# A nanobody against an ArnR1-like winged helix-turn-helix protein

The starting design was a nanobody modelled on helices of an ArnR1-like winged helix-turn-helix domain-containing protein from Nitrososphaerota. All structures and outcomes here are computed predictions, not laboratory measurements.

Target: MPLNAAGWSNRGWLEIIEFILLMCENGARKTHVMYRCNLNSKQINQYLEFLLDSGMLEMIQERPSSKRYIYKTTDLGKKFIAHYKQLASLFTKAPPPSLT

Starting design: QVKLQESGGGLVQPGGSLRLSCASSVPLSSLGIMGWYRQAPGKQRELVAGINDESRAGYADSVKGRFTISRDDAKNTVFLQMNSLTTEDTAVYYCNAFQFSPRLLGAYWGQGTQVTVSS

Predicted structure:
């Protein structure tokens, strides 16, 4: 899924936001998110900074006293994604091909 | 902070019409997708209609052809025109706005307005 600096179109970046929030529901490392989204380091930093600033993600220690941090979707982020999916379904005339 | 206020609910006979309004405390251009939900007694809240920032509308199958969602950006208001009402349309109707601007990401709800369809 290619993204560029102009990849902030409402549909394009909302799909990436949704995917990031889903991946981080139980916590994920930045490199895991970057790999799964097929994003470069600059792109993932832009998304993560936005999601942290909006309160949809939080950074937490992977373990107590760990120097490593992971990204975890907040309760607000989980509610946002559930609501977005439901509302977005109205604008699709046919469902996407099931499980291709 | 976004505040949404519904109005226009009431009692109407089957076959009648109502027009619901949802006034926003902020310009609609700062909101993304807006929608109407409803919750009947003893049922889960269900999505009824949505309208995006390009004025494209979508409807649940149960209301297609009878309901029309529209927006008036000058009045910061979204409308739901409900025609050919039946008792199955009796519910509390909630307005919702889905924000996705660079500075605001979230969902906002109104307090709801009661619609009762009864002979």
């Amino acid at each position: 899924m290619p993204l560029n600096a102009a990849g902030w179109s409402n549909r394009g970046w909302l799909e990436i936001i949704e995917f990031i929030l889903l991946m981080c529901e139980n916590g994920a490392r930045k490199t895991h998110v970057m790999y799964r989204c097929n994003l470069n380091s600059k792109q993932i930093n832009q998304y993560l900074e936005f999601l942290l600033d909006s309160g949809m993600l939080e950074m937490i220690q992977e373990r107590p006293s760990s120097k490593r941090y992971i990204y975890k979707t907040t309760d607000l982020g989980k509610k946002f994604i559930a609501h977005y999916k439901q509302l977005a379904s109205l604008f699709t005339k046919a469902p996407p091909p099931s499980l291709t | 902070q976004v505040k949404l206020q519904e109005s226009g609910g009431g009692l109407v006979q089957p076959g009648g019409s109502l027009r619901l309004s949802c006034a926003s405390s902020v310009p609609l251009s700062s909101l993304g997708i807006m929608g109407w939900y409803r919750q009947a007694p003893g049922k889960q809240r269900e999505l009824v209609a949505g309208i995006n920032d390009e004025s494209r509308a979508g409807y649940a199958d149960s209301v297609k052809g009878r309901f029309t969602i529209s927006r008036d950006d000058a009045k910061n208001t979204v409308f739901l025109q409900m025609n050919s009402l039946t008792t199955e349309d009796t519910a509390v109707y909630y307005c919702n706005a889905f924000q996705f601007s660079p500075r605001l990401l979230g969902a906002y709800w109104g307090q709801g307005t009661q619609v009762t369809v009864s002979s």

Residues are numbered sequentially along each chain, without an antibody numbering scheme.

The target's His83 lay at the centre, hydrogen-bonded to the binder's Tyr37 and Asn96 and flanked by its Phe98 and Trp109. On one side, binder residues Ile33, Leu47, Asn52 and Arg56 covered the target's Leu87, Leu90 and Phe91. On the other, CDR3 placed Phe100 against the target's Asn10, Trp13 and Leu14, and Leu105 against its Trp13, Phe50, Met56 and Phe80.

Each design below altered the binder and was compared with its parent, the best design up to that point.

## Ala57Phe, Gln99Met and Gly106Ile

Ala57Phe in CDR2, with Gln99Met and Gly106Ile in CDR3, scored below the parent. Ala57 had grazed the target's Phe91, Gly106 its Met56 and Phe80, and Gln99 had no lasting contact. The design had no reliable pose, so the cause could not be traced.

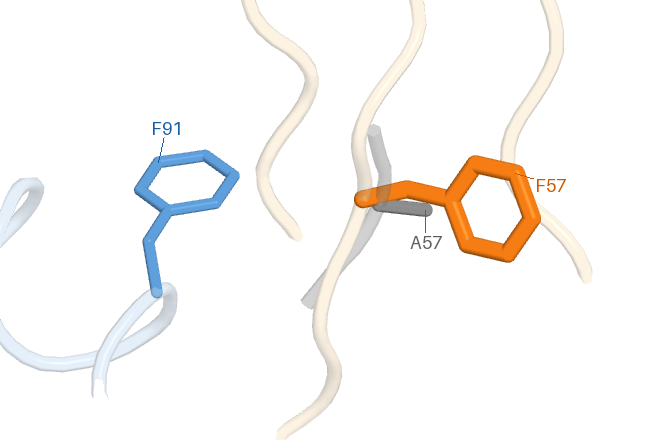
Ala57Phe near target Phe91, overlaid on the parent's pose, with the old side chain gray, the new one orange and the target blue. Only one of the repeated predictions is pictured each time, with dashes for its possible hydrogen bonds; the text goes by what most predictions agree on, which may be fewer bonds.

## Ala107Asp

Ala107Asp in CDR3 scored above the parent and was kept. Alanine had only brushed the target's His83, whereas aspartate lay against it and formed a hydrogen bond. A carboxylate is a good acceptor for a histidine NH, which probably explains the gain.

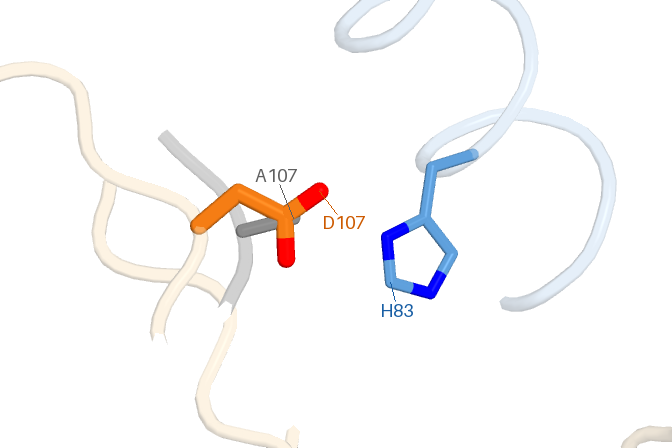
Ala107Asp beside target His83.

## Ile33Ala, Gly58Ala, Phe98Leu and Phe100Leu

Ile33Ala, Gly58Ala, Phe98Leu and Phe100Leu, spanning all three CDRs, scored far below the parent. Ile33 had covered the target's Leu87 and Phe91, Phe98 its Phe80, His83, Tyr84 and Leu87, and Phe100 its Leu14. Shrinking all three may have removed too much hydrophobic surface, but no dependable pose emerged to check this.

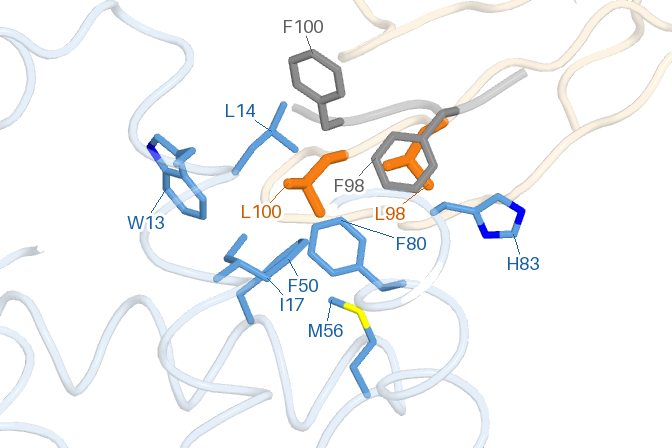
Phe100Leu and Phe98Leu with target Trp13, Phe50, Phe80 and His83.

## Gly32Ala, Phe100Leu, Ser101Phe and Leu105Ala

Gly32Ala in CDR1, with Phe100Leu, Ser101Phe and Leu105Ala in CDR3, scored above the parent, and all were carried forward. The pose shifted. Leu100 took over the hydrophobic patch that Leu105 had occupied, formed by the target's Trp13, Phe50, Met56 and Phe80, while Ala105 settled against target Ser54.

Ala32 now met the target's Leu14, Phe101 leaned on its Phe50, and binder Asp53 gained a hydrogen bond to its Trp13. The changes seem to have repacked the interface together, and none can be credited alone.

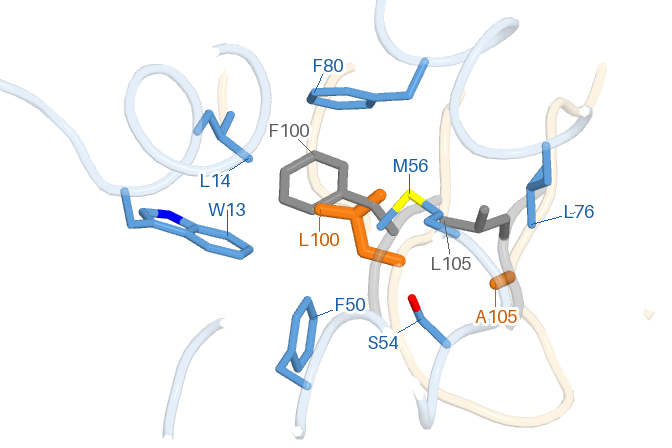
Phe100Leu and Leu105Ala near target Trp13, Phe50, Ser54 and Phe80, with the old binder laid onto the new pose.

## Gly58Tyr

With Gly58Tyr in CDR2, the design scored far below the parent. Tyrosine pressed against the target's Leu90 and Phe91, which glycine had hardly reached. However, binder Arg56 left Phe91, and binder Tyr37 lost its hydrogen bond to target His83. The ring probably displaced more useful contacts than it made.

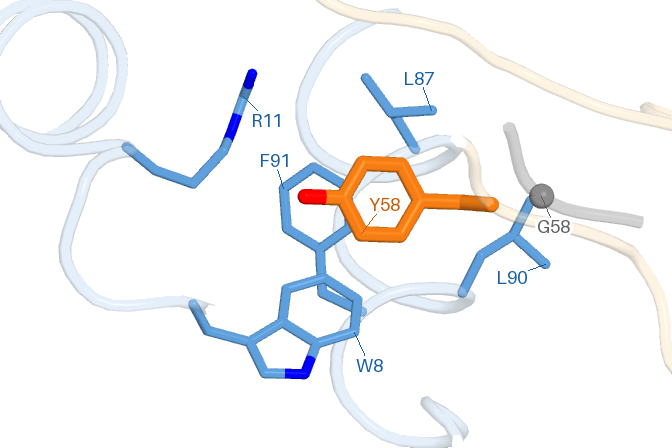
Gly58Tyr with target Leu87, Leu90 and Phe91.

## Asp107Thr

Asp107Thr in CDR3 scored below the parent. Threonine still hydrogen-bonded to the target's His83 but no longer rested against it. Binder Asn96 replaced Tyr37 as another partner of His83, and binder Asp53 lost its bond to target Trp13. A hydrogen bond alone apparently could not match aspartate's shape and charge.

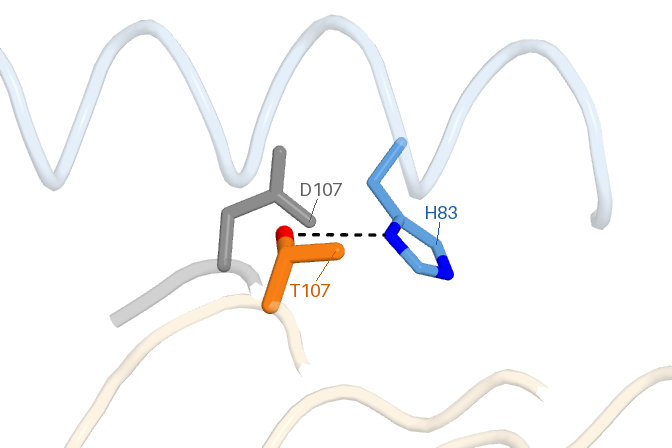
Asp107Thr beside target His83.

## Ala32Gly, Asn52Ser, Leu100Ile and Phe101Asn

Combining Ala32Gly, Asn52Ser, Leu100Ile and Phe101Asn across the CDRs gave a score below the parent's. Ile100 contacted the target's Leu14 and Phe80, giving up Trp13, Phe50 and Met56. Gly32 and Asn101 only skimmed target Leu14 and Phe50, respectively. Thinner hydrophobic coverage likely outweighed Ser52's closer contact with target Phe91.

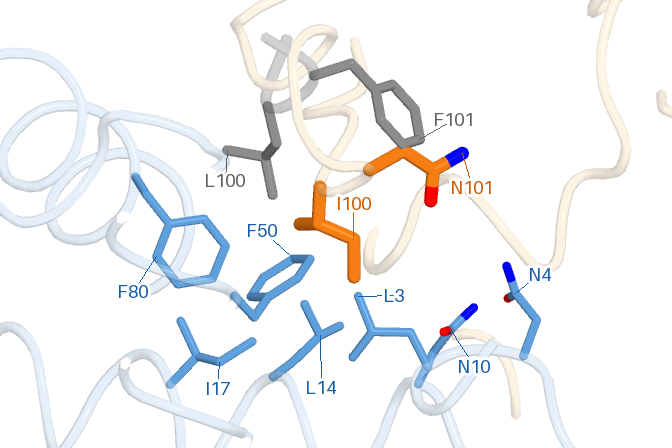
Leu100Ile and Phe101Asn with target Leu14, Phe50 and Phe80.

## Tyr59Lys, Phe98His and Phe101Thr

Tyr59Lys in CDR2, with Phe98His and Phe101Thr in CDR3, scored far below the parent. Phe98 had nestled among the target's Leu76, Lys79, Phe80 and His83, Phe101 against its Phe50, and Tyr59 lightly against its Leu90. More polar replacements may suit these largely nonpolar surfaces poorly, though the design's placement was too uncertain to tell.

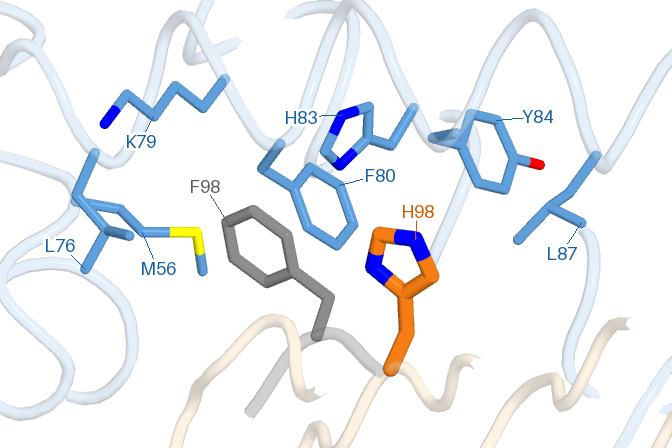
Phe98His with target Leu76, Lys79, Phe80 and His83.

## Ala105Leu

Ala105Leu, restoring the original CDR3 residue, scored far below the parent. Alanine had sat against the target's Ser54, and leucine yielded no trustworthy pose. With Leu100 occupying its former patch, Leu105 probably had nowhere to fit. A side chain's value can depend on its neighbours.

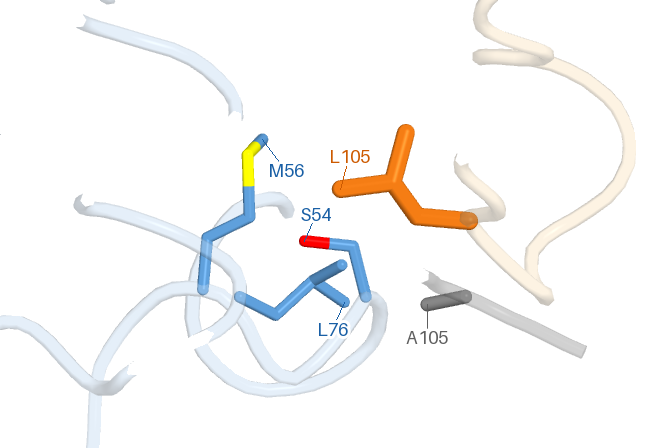
Ala105Leu near target Ser54, Met56 and Leu76.

## Leu100Phe

The CDR3 reversion Leu100Phe scored far below the parent. Phenylalanine still met the target's Trp13, Phe50 and Phe80 but traded Met56 for Leu14, and binder Phe98 lost contact with target Lys79. In this pose, leucine may fit the patch better than a rigid ring, although these modest differences hardly explain so large a drop.

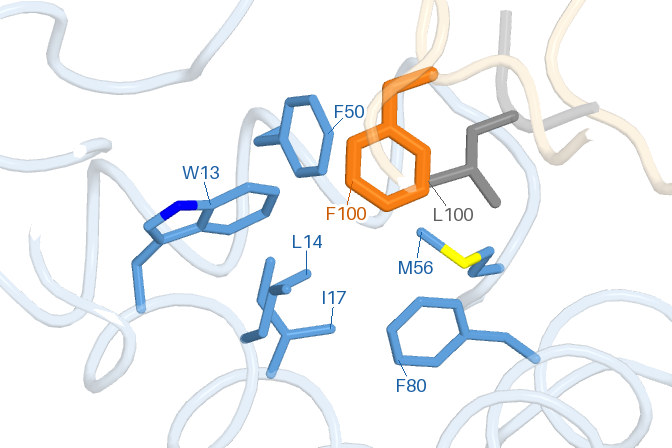
Leu100Phe among target Trp13, Leu14, Phe50, Met56 and Phe80.

## Phe98Leu, Leu100Ile and Ala105Leu

Far below the parent was the score for Phe98Leu, Leu100Ile and Ala105Leu, all in CDR3. The original side chains had covered the target from His83 through Phe80 to Ser54; their replacements produced no convincing pose. Ala105Leu had been costly alone, so this says little about the other two.

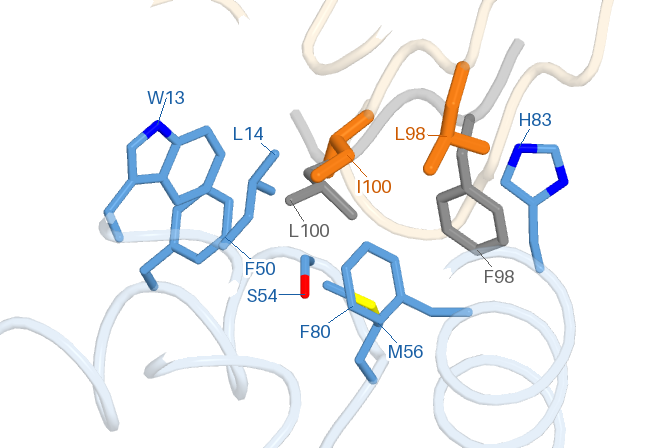
Leu100Ile and Phe98Leu with target Trp13, Phe50, Phe80 and His83.

## Ala105Lys

Ala105Lys in CDR3 scored far below the parent. Alanine's contact with target Ser54 gave way to an unresolved pose. Since charged lysine fared as poorly as nonpolar leucine, size was the likely problem.

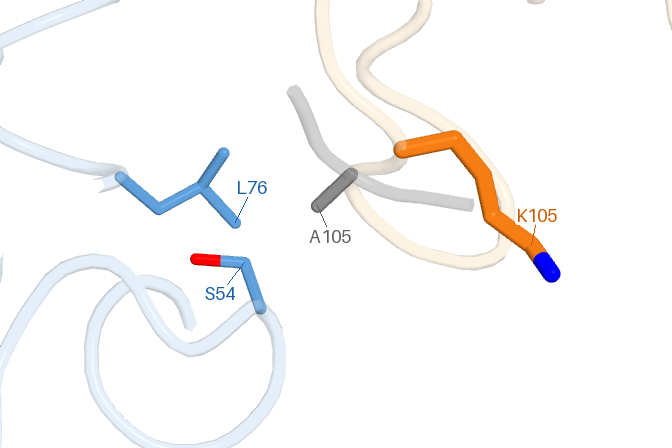
Ala105Lys near target Ser54 and Leu76.

## Ala32Arg

The design with Ala32Arg in CDR1 scored far below the parent. Arginine exchanged alanine's contact with the target's Leu14 for a hydrogen bond to its Asn10. Binder Asp53 lost its bond to target Trp13, and Leu100 left target Phe50. The long side chain probably disturbed the neighbouring hydrophobic fit.

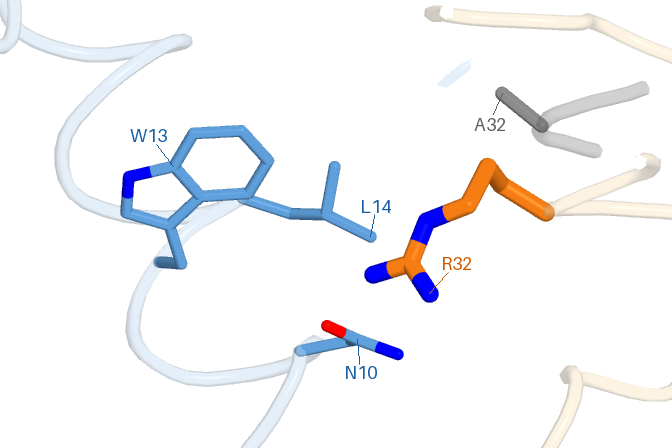
Ala32Arg with target Asn10, Trp13 and Leu14.

## Arg56Leu, Ala57Leu and Asp107Tyr

Arg56Leu and Ala57Leu in CDR2, plus Asp107Tyr in CDR3, scored below the parent. Both leucines met the target's Phe91 much as their predecessors had. Tyr107 lay against target His83 without aspartate's hydrogen bond, and binder Ala32 left target Leu14. Losing aspartate plausibly contributed, as it had with threonine.

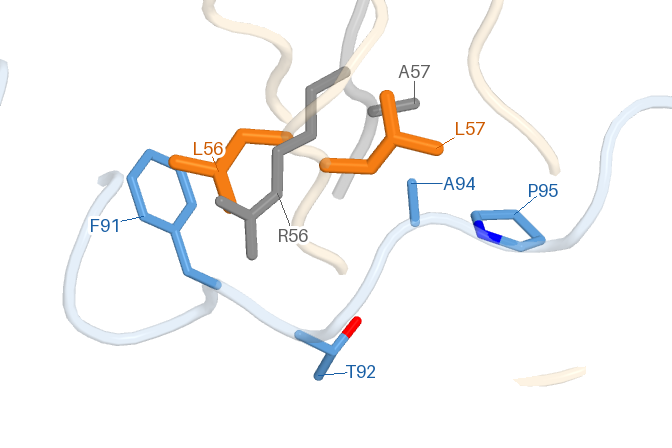
Arg56Leu and Ala57Leu near target Phe91.

## Leu31Phe, Ser55Gly and Leu104Tyr

Leu31Phe, Ser55Gly and Leu104Tyr, one in each CDR, scored above the parent and were retained. None of these positions had held a stable contact, and afterwards only Tyr104 grazed the target, at its Asp53 and Ser54. Binder Phe98 gained target Met56, Phe101 gained target Trp13, and Ala105 formed a backbone hydrogen bond with target Ser54, although Leu100 left target Phe80. The benefit was probably indirect.

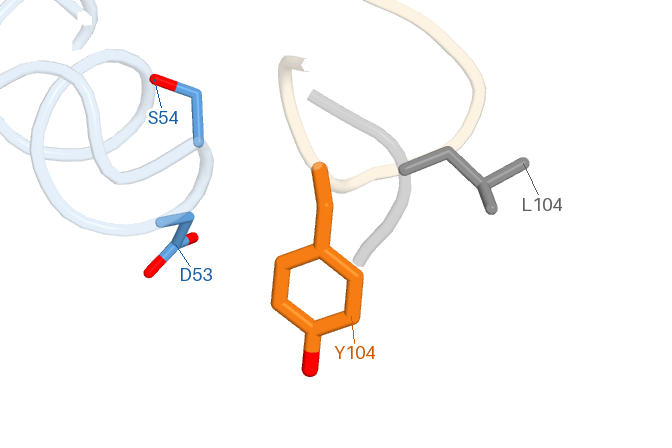
Leu104Tyr near target Asp53 and Ser54, with the old binder laid onto the new pose.

## Gln99Ser

Gln99Ser in CDR3 scored above the parent and was kept. Glutamine had made no persistent contact, and serine merely brushed the target's Met56. Binder Leu100 regained target Phe80, and Pro102 met the target's Asp53 and Ser54, while Ala105's backbone bond disappeared. The smaller residue may have let the loop settle differently.

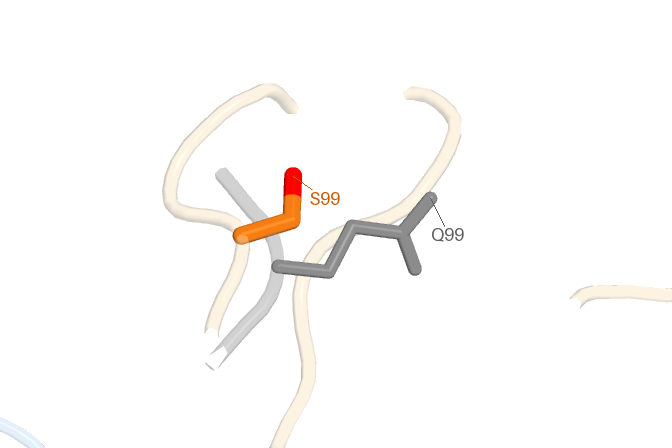
Gln99Ser, with no target residue close enough to be drawn.

## The final design

The Gln99Ser design was the best overall, scoring far above the start with a confidently predicted interface.

Final design: QVKLQESGGGLVQPGGSLRLSCASSVPLSSFAIMGWYRQAPGKQRELVAGINDEGRAGYADSVKGRFTISRDDAKNTVFLQMNSLTTEDTAVYYCNAFSLFPRYAGDYWGQGTQVTVSS

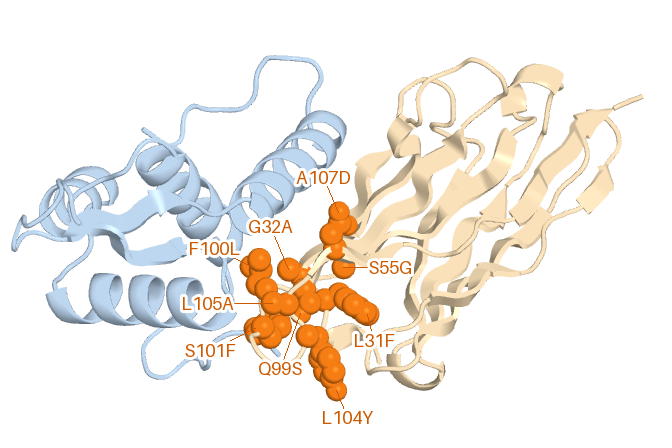
The final complex, with the target pale blue, the binder pale orange and side chains differing from the start as orange spheres.

## What this target wants from a binder

The predictions favor hydrophobic coverage of the target's Trp13, Phe50, Met56 and Phe80, with leucine at binder position 100 and phenylalanine at 98 and 101. The support for those rings is less direct, since neither was changed alone. At the target's His83, they favor aspartate at binder position 107, alongside Tyr37 and Trp109.

Binder Ile33, Leu47 and Arg56 covered the target's Leu87, Leu90 and Phe91. Binder Asp53 hydrogen-bonded to target Trp13, and binder Asp61 formed a salt bridge with target Lys93. Most of these contacts were never tested individually.

In this pose, the predictions favor small binder residues: alanine at 32 and 105, glycine at 58 and serine at 99. They argue against bulk at 32, 58 or 105, a ring at 100, and any new contact that displaces the surrounding ones.